# Shaping a minibinder for a Mycolicibacterium TIGR02444 protein

A tyrosine sits on a helix of this TIGR02444 family protein from Mycolicibacterium, in a site that mixes leucines with charged side chains. We follow a 64-residue minibinder as substitutions are made to it, always on the best version so far, the working design. The structures and binding effects all come from computation, not from experiment.

The target sequence: MTSQESEFRQFALSVYAVDGVSSAALLLQDGTDSDVNVLLLAAYIGAVRGRAFRAQDLVAARRRTQRWNREVVRPLRDIRTRLKTGPAPAPNSATDDLREQVKALELAAELIEINELSLMPIDFEAPAATGKPADRAAEAMRSVVTVSAGRSPTPSENRAVATIAAAAGQFSEESE

The starting binder: MRRRRYRAEQRVIIARLRRLAASGDAPDPALVREALAMADRGILLSPETIERLQQWVFQNRGYR

Structure prediction before any mutation:
């Protein structure tokens, strides 16, 4: 962990701790092929930084972290998930100990991705986003969902966005 | 010092941990048990403790 803790890192961890956010994030990930960390970045930029999150911002985020997520984070997650029920000789106490280590590595890889996203040069020529912090977060997240899914969000996906956006708005108001 | 934000973050994480305990998915680590006990006494957790709890929740976020 670096000596400099980014506001985005704190945002991501704080928002994810809110009840309902993890279920909402999973729904969006599974239904729209969205990277949850990129969704959280969009929410952060909308709610806290007050800026629009456009398609070019999504492209920049993906260029920075998509391969890391695909080639490091997701394989660690797959190993963690598989070790819950197998393959033989798993599960047993020794393989459960291994699984705990994989969970820690997965978290470390997630935090590396979050840090990379926090380093994006997002100094803004785009207009300021308007509205309450939660509304700005929701609009930014819908941009990610729409591009990732190649279609408009469903009603359940919009409700998931609203859940995360409300948590993001609360973080923004408490940071004042 | 951002004492107001840390208090808000503590309320959020403690509420999450209490719901997990109530649902029968009670947290097991000593860190979590001690944090709940301190919160019951009205004691403000350190920022470092809050982050460790947030990481624990993130790590255990239902990817089964």

The binder meets the site mainly through its first and third helices and a short tail.

## 1. What do Glu9Ala and Gln55Leu do?

Prediction: The design binds more tightly. On the third helix, Gln55 rests against the target's Leu13; leucine keeps that contact and also reaches Leu111. A hydrocarbon side chain plausibly suits these greasy neighbours better than an amide. On the first helix, Ala9 gives up the glutamate's hydrogen bond to target Ser14. The effects cannot be separated, and both substitutions enter the working design.

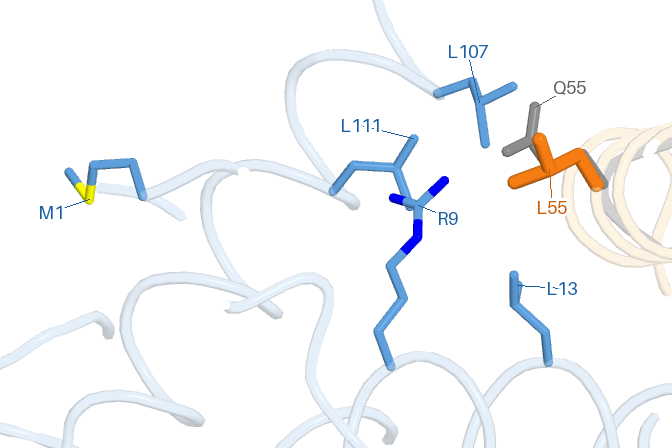
Gln55Leu near target Leu13, Leu107 and Leu111, with the old side chain gray, the new one orange and target residues blue. Only one of the repeated predictions is pictured each time, with dashes for its possible hydrogen bonds; some don't hold up in repeat predictions, and the text doesn't count them.

## 2. How does the binder respond to Arg5Leu and Gly62Arg?

Prediction: Binding tightens. Leu5 trades the arginine's salt bridge and hydrogen bonds for packing against target Glu7 and Gln10, while staying on Phe171. Near the end of the third helix, Gly62 has no lasting contact. Arginine there lies against the target's Tyr16 and Val36, hydrogen-bonds to Gln29 and pairs with Glu110, which may outweigh the nearby positive charge of target Arg77. Both substitutions are carried forward.

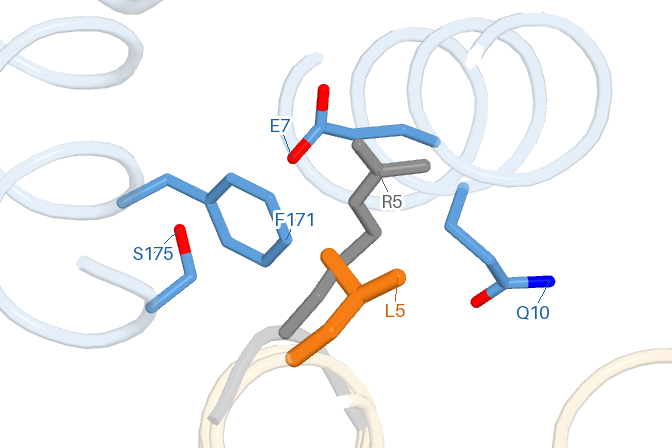
Arg5Leu with target Glu7, Gln10, Phe171 and Ser175, the old binder laid onto the new pose.

## 3. What comes of Arg19Lys and Phe58Trp?

Prediction: This pair binds more tightly. Lys19 preserves the arginine's salt bridge to target Asp19. Trp58, like the phenylalanine, sits against the target's Leu13, Tyr16 and Leu107, but it exchanges contact with Glu110 for Leu40 and Ile114. The larger ring probably fills this hydrophobic patch better, though it is not tested alone. The working design takes both.

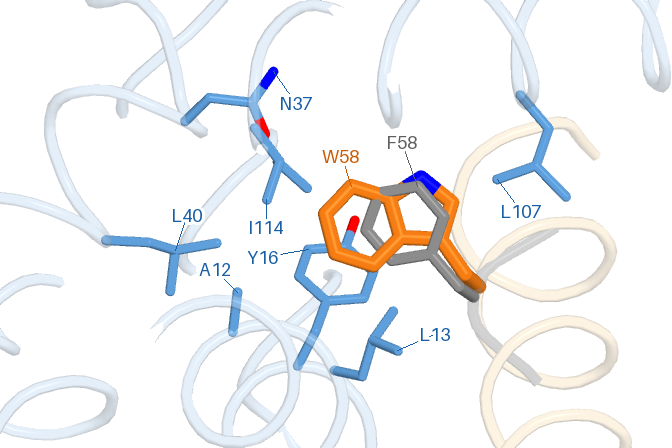
Phe58Trp among target Leu13, Tyr16, Leu40, Leu107 and Ile114.

## 4. Where do Val12His and Ile13Val lead?

Prediction: Binding is much weaker. In the first helix, Val12 nestles against the target's Ala17 and Val18; histidine holds only Val18. Shortening Ile13 removes its faint touch on target Ala17, and the binder changes pose. A polar ring may fit poorly on this small nonpolar surface. Neither substitution is kept.

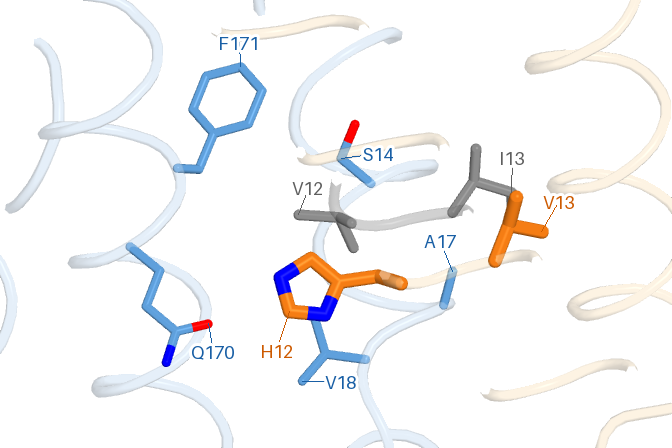
Val12His and Ile13Val near target Ala17 and Val18.

## 5. What happens with Ala8Leu and Val12His?

Prediction: The design binds far more weakly and is set aside. Ala8 fits against the target's Phe171, Glu174 and Ser175, whereas leucine meets Gln170 and Glu174, perhaps because it is too bulky for the original spot. His12 gains a hydrogen bond to target Gln170 but again loses Ala17.

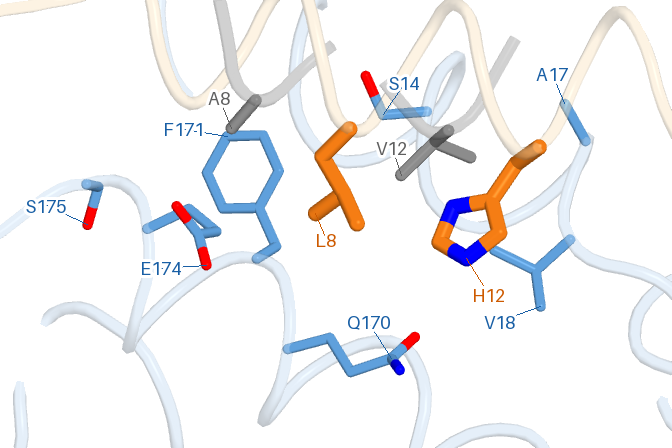
Ala8Leu and Val12His with target Ala17, Val18, Gln170, Phe171 and Glu174.

## 6. How about Leu5Gln with Val12His?

Prediction: Affinity falls steeply, so the working design stands. Gln5 replaces packing on the target's Gln10 and Phe171 with a hydrogen bond to Ser175. His12 leaves target Ala17 and Val18 altogether, bonding to Gln170 and Glu174 instead. Histidine here has now fared badly with three different partners, suggesting that its hydrogen bonds are no substitute for valine's fit.

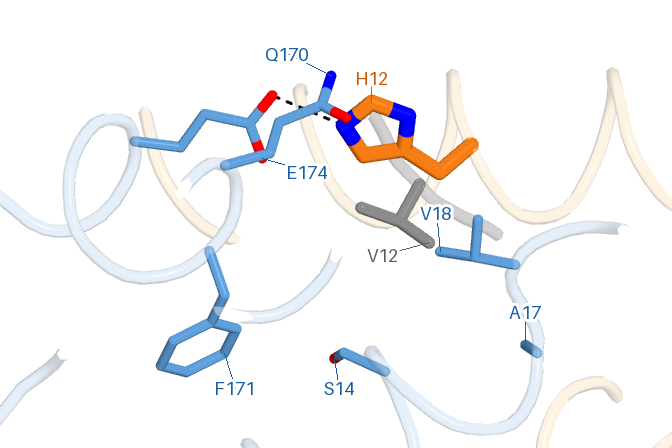
Val12His amid target Ala17, Val18, Gln170 and Glu174.

## 7. What is the effect of Ala26Leu and Tyr63Gly?

Prediction: Binding is about the same. Position 26, in a binder loop, makes no lasting target contact with either side chain. In the tail, Tyr63 lies against the target's Arg80, Lys103, Glu106 and Leu107 and hydrogen-bonds to Glu110, while glycine merely grazes Arg80 and Lys84. The contacts do not explain why so large a loss costs so little. The pair is not adopted.

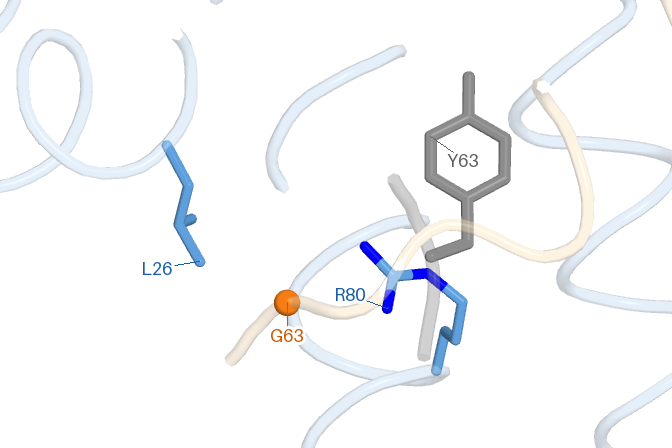
Tyr63Gly with target Leu26 and Arg80, the old binder laid onto the new pose.

## 8. What if Leu5Gln accompanies Tyr63Gly?

Prediction: This design binds more weakly and is dropped. Gly63 again sheds the tyrosine's contacts. Gln5 still touches target Phe171 and hydrogen-bonds to Ser175, but loses Gln10, and the binder's Ala8 slips off Phe171. Since Tyr63Gly is tolerated in design 7, the glutamine is the likelier cause, hinting that position 5 prefers a nonpolar side chain.

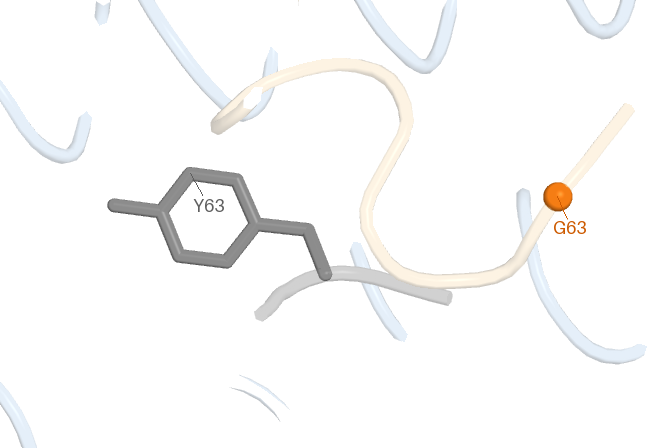
Tyr63Gly, the old binder laid onto the new pose, with no target residue near enough to draw.

## 9. How do Ile50Tyr and Gln54Leu fare?

Prediction: They weaken binding greatly. Both sit on the third helix. Ile50 only brushes target Gln10, and tyrosine adds a hydrogen bond to Ser14. Gln54, however, already hydrogen-bonds to the target's Gln10 and Ser14, and leucine can only pack, against Leu13 and Ser14. Losing that polar link may be the cost, although the tyrosine could contribute. Both are discarded.

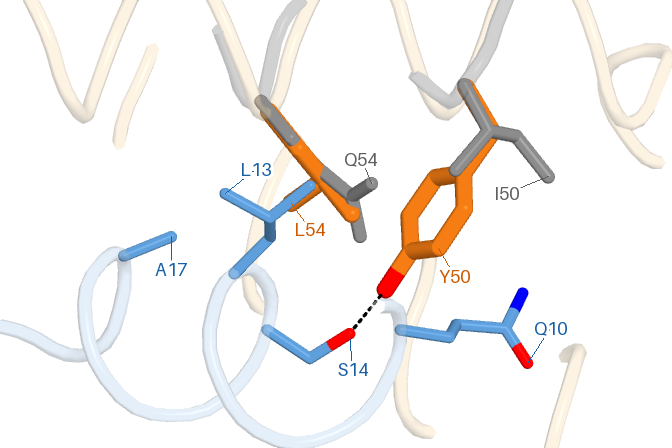
Gln54Leu and Ile50Tyr beside target Gln10, Leu13 and Ser14.

## 10. What do Arg4Gly and Leu55Val change?

Prediction: Affinity hardly moves. Arg4, early in the first helix, lies on target Glu176 and bonds to its backbone; glycine makes a backbone hydrogen bond with Ser175 instead. Val55 retains the target's Leu107 but no longer reaches Leu13 or Leu111. Both positions seem to have some latitude, and the working design stays as it is.

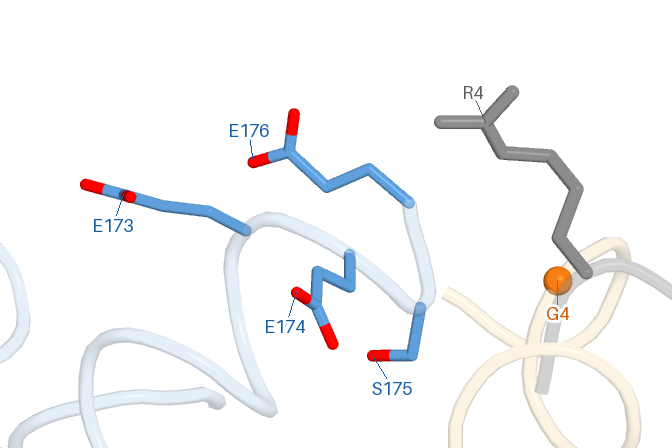
Arg4Gly next to target Ser175 and Glu176.

## 11. What follows from Tyr6Gly and Ile13Phe?

Prediction: A large loss of affinity follows, and neither is kept. Gly6 removes the tyrosine's packing on target Gln10, while Phe13 presses on target Ala17, which isoleucine scarcely reaches. The pose shifts, and the binder's Leu5 also leaves Gln10. Glycine may loosen the first helix, or the new ring may push it aside.

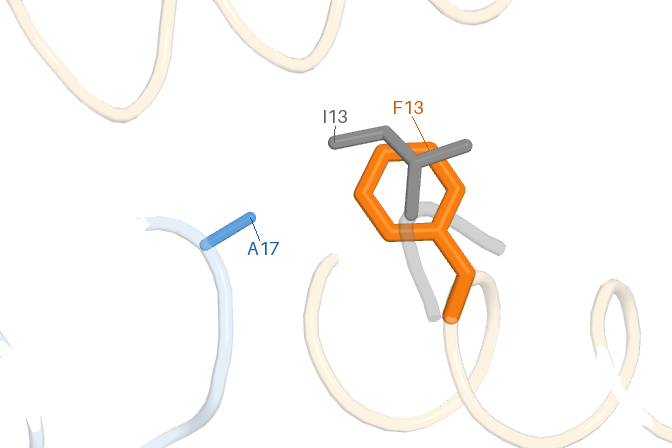
Ile13Phe beside target Ala17.

## 12. How does the interface take Ala8Gly and Arg11Gly?

Prediction: The binder holds on much more weakly. Gly8 lacks the methyl group that fits against the target's Phe171, Glu174 and Ser175, and Gly11 abolishes the arginine's salt bridge to Glu174. Two glycines so close together could also destabilize the first helix. The working design keeps Ala8 and Arg11.

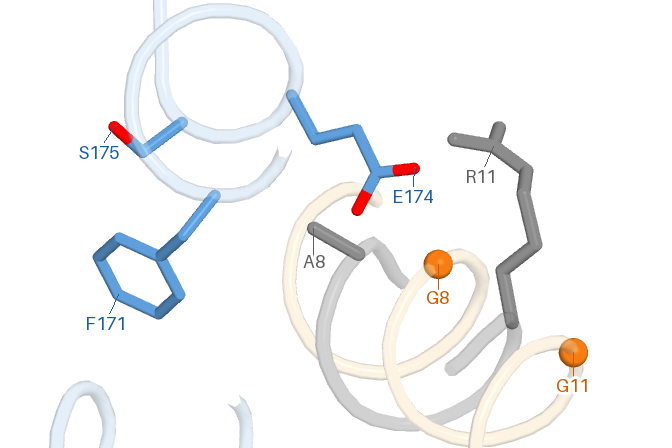
Ala8Gly and Arg11Gly facing target Phe171, Glu174 and Ser175.

## 13. What results from Arg4His and Arg16Asp?

Prediction: Binding weakens, and the pair is left behind. His4 stays in touch with target Glu176 and adds Ser175. Further along the first helix, Arg16 forms a salt bridge with the target's Asp19 and bonds to the backbone of Ala17; aspartate does neither and brings a like charge toward Asp19. Because position 4 tolerates glycine in design 10, the charge reversal is the more probable cause.

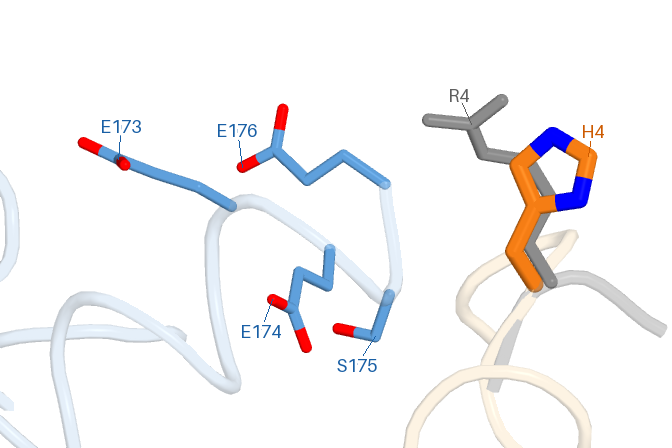
Arg4His near target Ser175 and Glu176.

## 14. What about Arg16Leu and Arg64Ile?

Prediction: Binding is far weaker. Leu16 still packs against the target's Ala17 and Asp19, but cannot supply the hydrogen bond or salt bridge. At the binder's tip, Ile64 loses the backbone hydrogen bonds that Arg64 makes to target Arg80 and Arg99. Either change may matter, though both replacements of Arg16 are consistent with a need for positive charge. Neither substitution is retained.

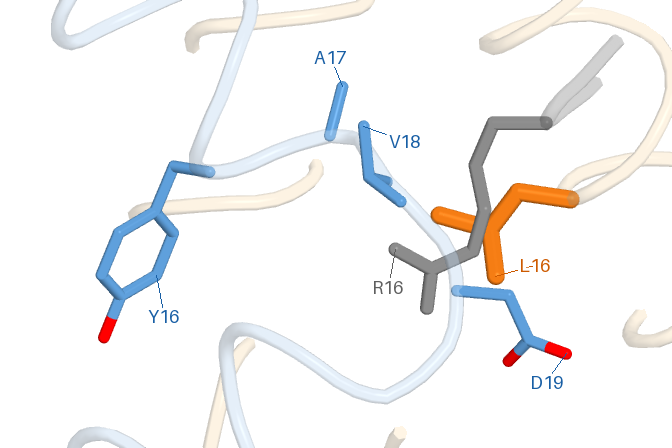
Arg16Leu by target Ala17 and Asp19.

## 15. Where do Arg4Gly and Gln54Arg leave the binder?

Prediction: It binds much more weakly, so both are rejected. Gly4 has no stable target contact this time. Arg54 keeps a hydrogen bond to target Ser14 but loses the one to Gln10, and the pose moves, taking the binder's Leu5 off Gln10 and Phe171. With Arg4Gly tolerated earlier, suspicion falls on position 54, where neither leucine nor arginine reproduces glutamine's bonding.

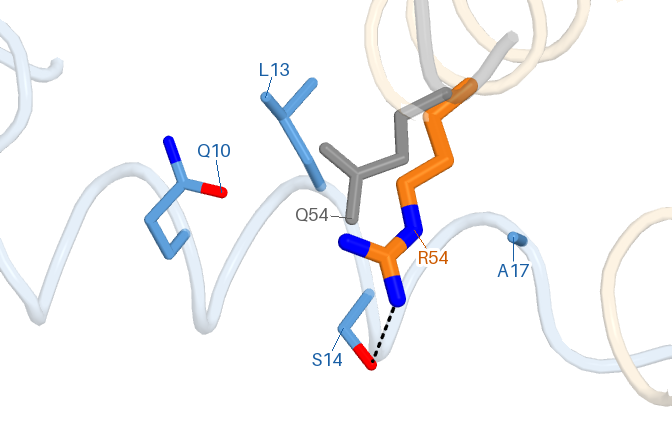
Gln54Arg with target Gln10, Leu13 and Ser14.

## 16. What do Glu51Lys and Arg62His bring?

Prediction: They reduce affinity. On the third helix, Glu51 pairs with the target's Arg9, and lysine turns that attraction into a meeting of like charges. His62 hydrogen-bonds to target Arg80 but gives up the arginine's hold on Tyr16, Gln29, Val36 and Glu110. Each change removes a salt bridge, so either could be responsible. The working design is unchanged.

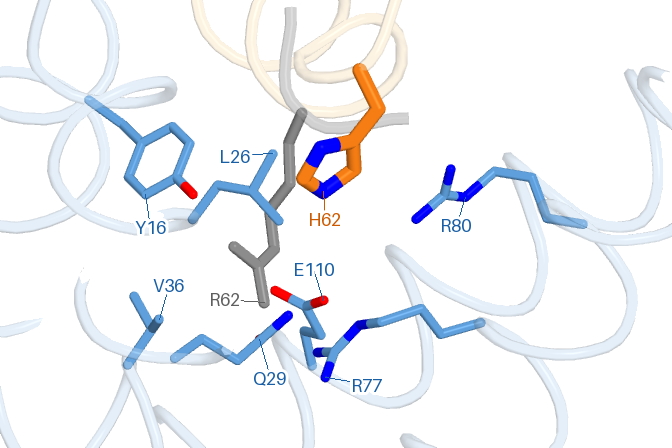
Arg62His among target Tyr16, Gln29, Val36, Arg80 and Glu110.

## 17. How do Gln54Leu and Trp58Leu play out?

Prediction: Affinity drops sharply. Leu54 again forfeits the hydrogen bonds to the target's Gln10 and Ser14. Leu58 stays on target Leu13 and Tyr16 and picks up Ala17, but falls short of Leu40, Leu107 and Ile114. The patch probably favors a larger side chain, although Gln54Leu also appears in design 9 and might account for the drop itself. Neither goes forward.

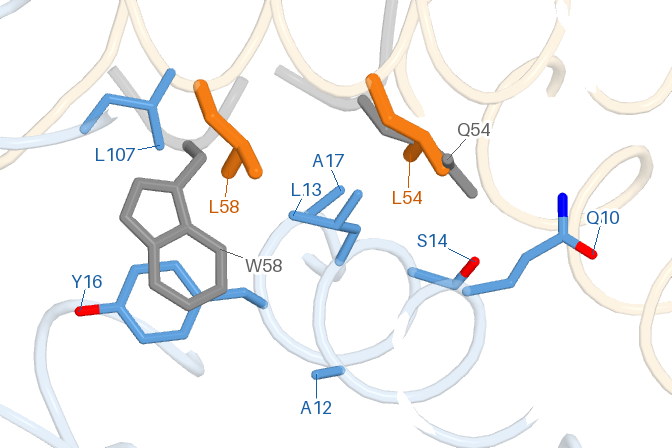
Trp58Leu and Gln54Leu near target Gln10, Leu13, Ser14, Tyr16 and Leu107.

## 18. What happens with Leu5Pro and Arg62Val?

Prediction: The design binds far more weakly and is not kept. Pro5 loses the leucine's packing on the target's Gln10 and Phe171, and proline can distort a helix. Val62 only skims target Tyr16 and Arg80, with no way to bond to Gln29 or Glu110. Both ends of the interface lose contacts, so the cost cannot be assigned to one.

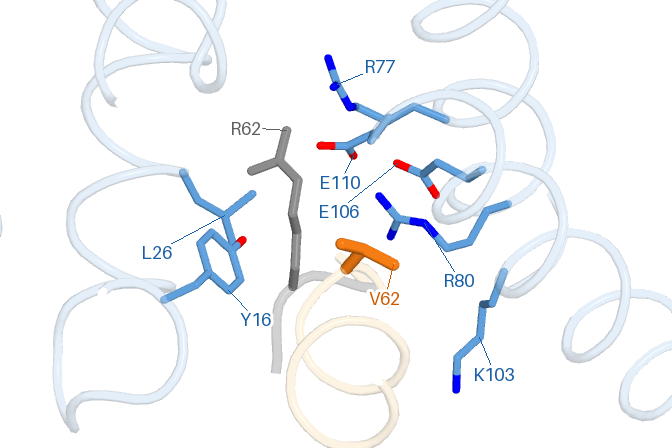
Arg62Val near target Tyr16, Arg80 and Glu110.

## The resulting binder

The best overall is design 3, which carries Arg5Leu, Glu9Ala, Arg19Lys, Gln55Leu, Phe58Trp and Gly62Arg. It is predicted to bind much more tightly than the starting binder, and its interface is modelled with confidence.

Its sequence: MRRRLYRAAQRVIIARLRKLAASGDAPDPALVREALAMADRGILLSPETIERLQLWVWQNRRYR

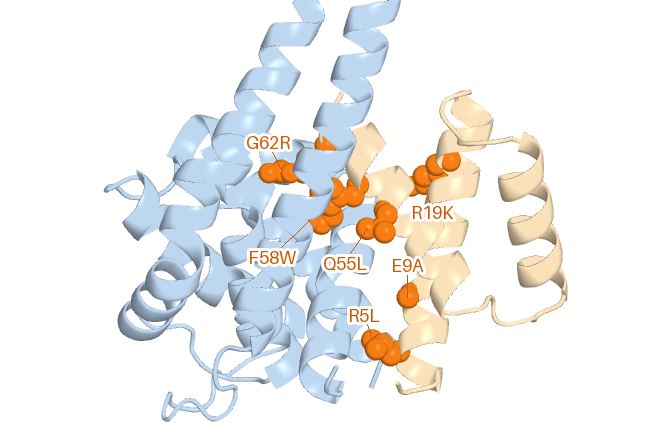
The whole final complex, with the target pale blue, the binder pale orange and side chains that differ from the start as orange spheres.

## What this target wants

Substitutions come in pairs here, so preferences at single positions are inferences. On the binder's third helix, the predictions favor a large aromatic at 58 and an aliphatic side chain at 55, covering the hydrophobic patch around the target's Leu13, Tyr16 and Leu107. Polar partners flank them: glutamine at 54 for target Gln10 and Ser14, glutamate at 51 for target Arg9, and arginine at 62 for target Gln29 and Glu110.

On the first helix, they favor closely fitted nonpolar residues: leucine at 5 and alanine at 8 against target Phe171, and valine at 12 against target Ala17 and Val18. Positive charges at binder positions 11, 16 and 19 meet the target's Glu174 and Asp19. Binder positions 4, 26 and 63 look more forgiving.

The predictions argue against histidine at binder position 12, replacing Gln54, shrinking 58 or 62, reversing the charge at 16 or 51, and putting proline at 5 or glycine at 6, 8 or 11.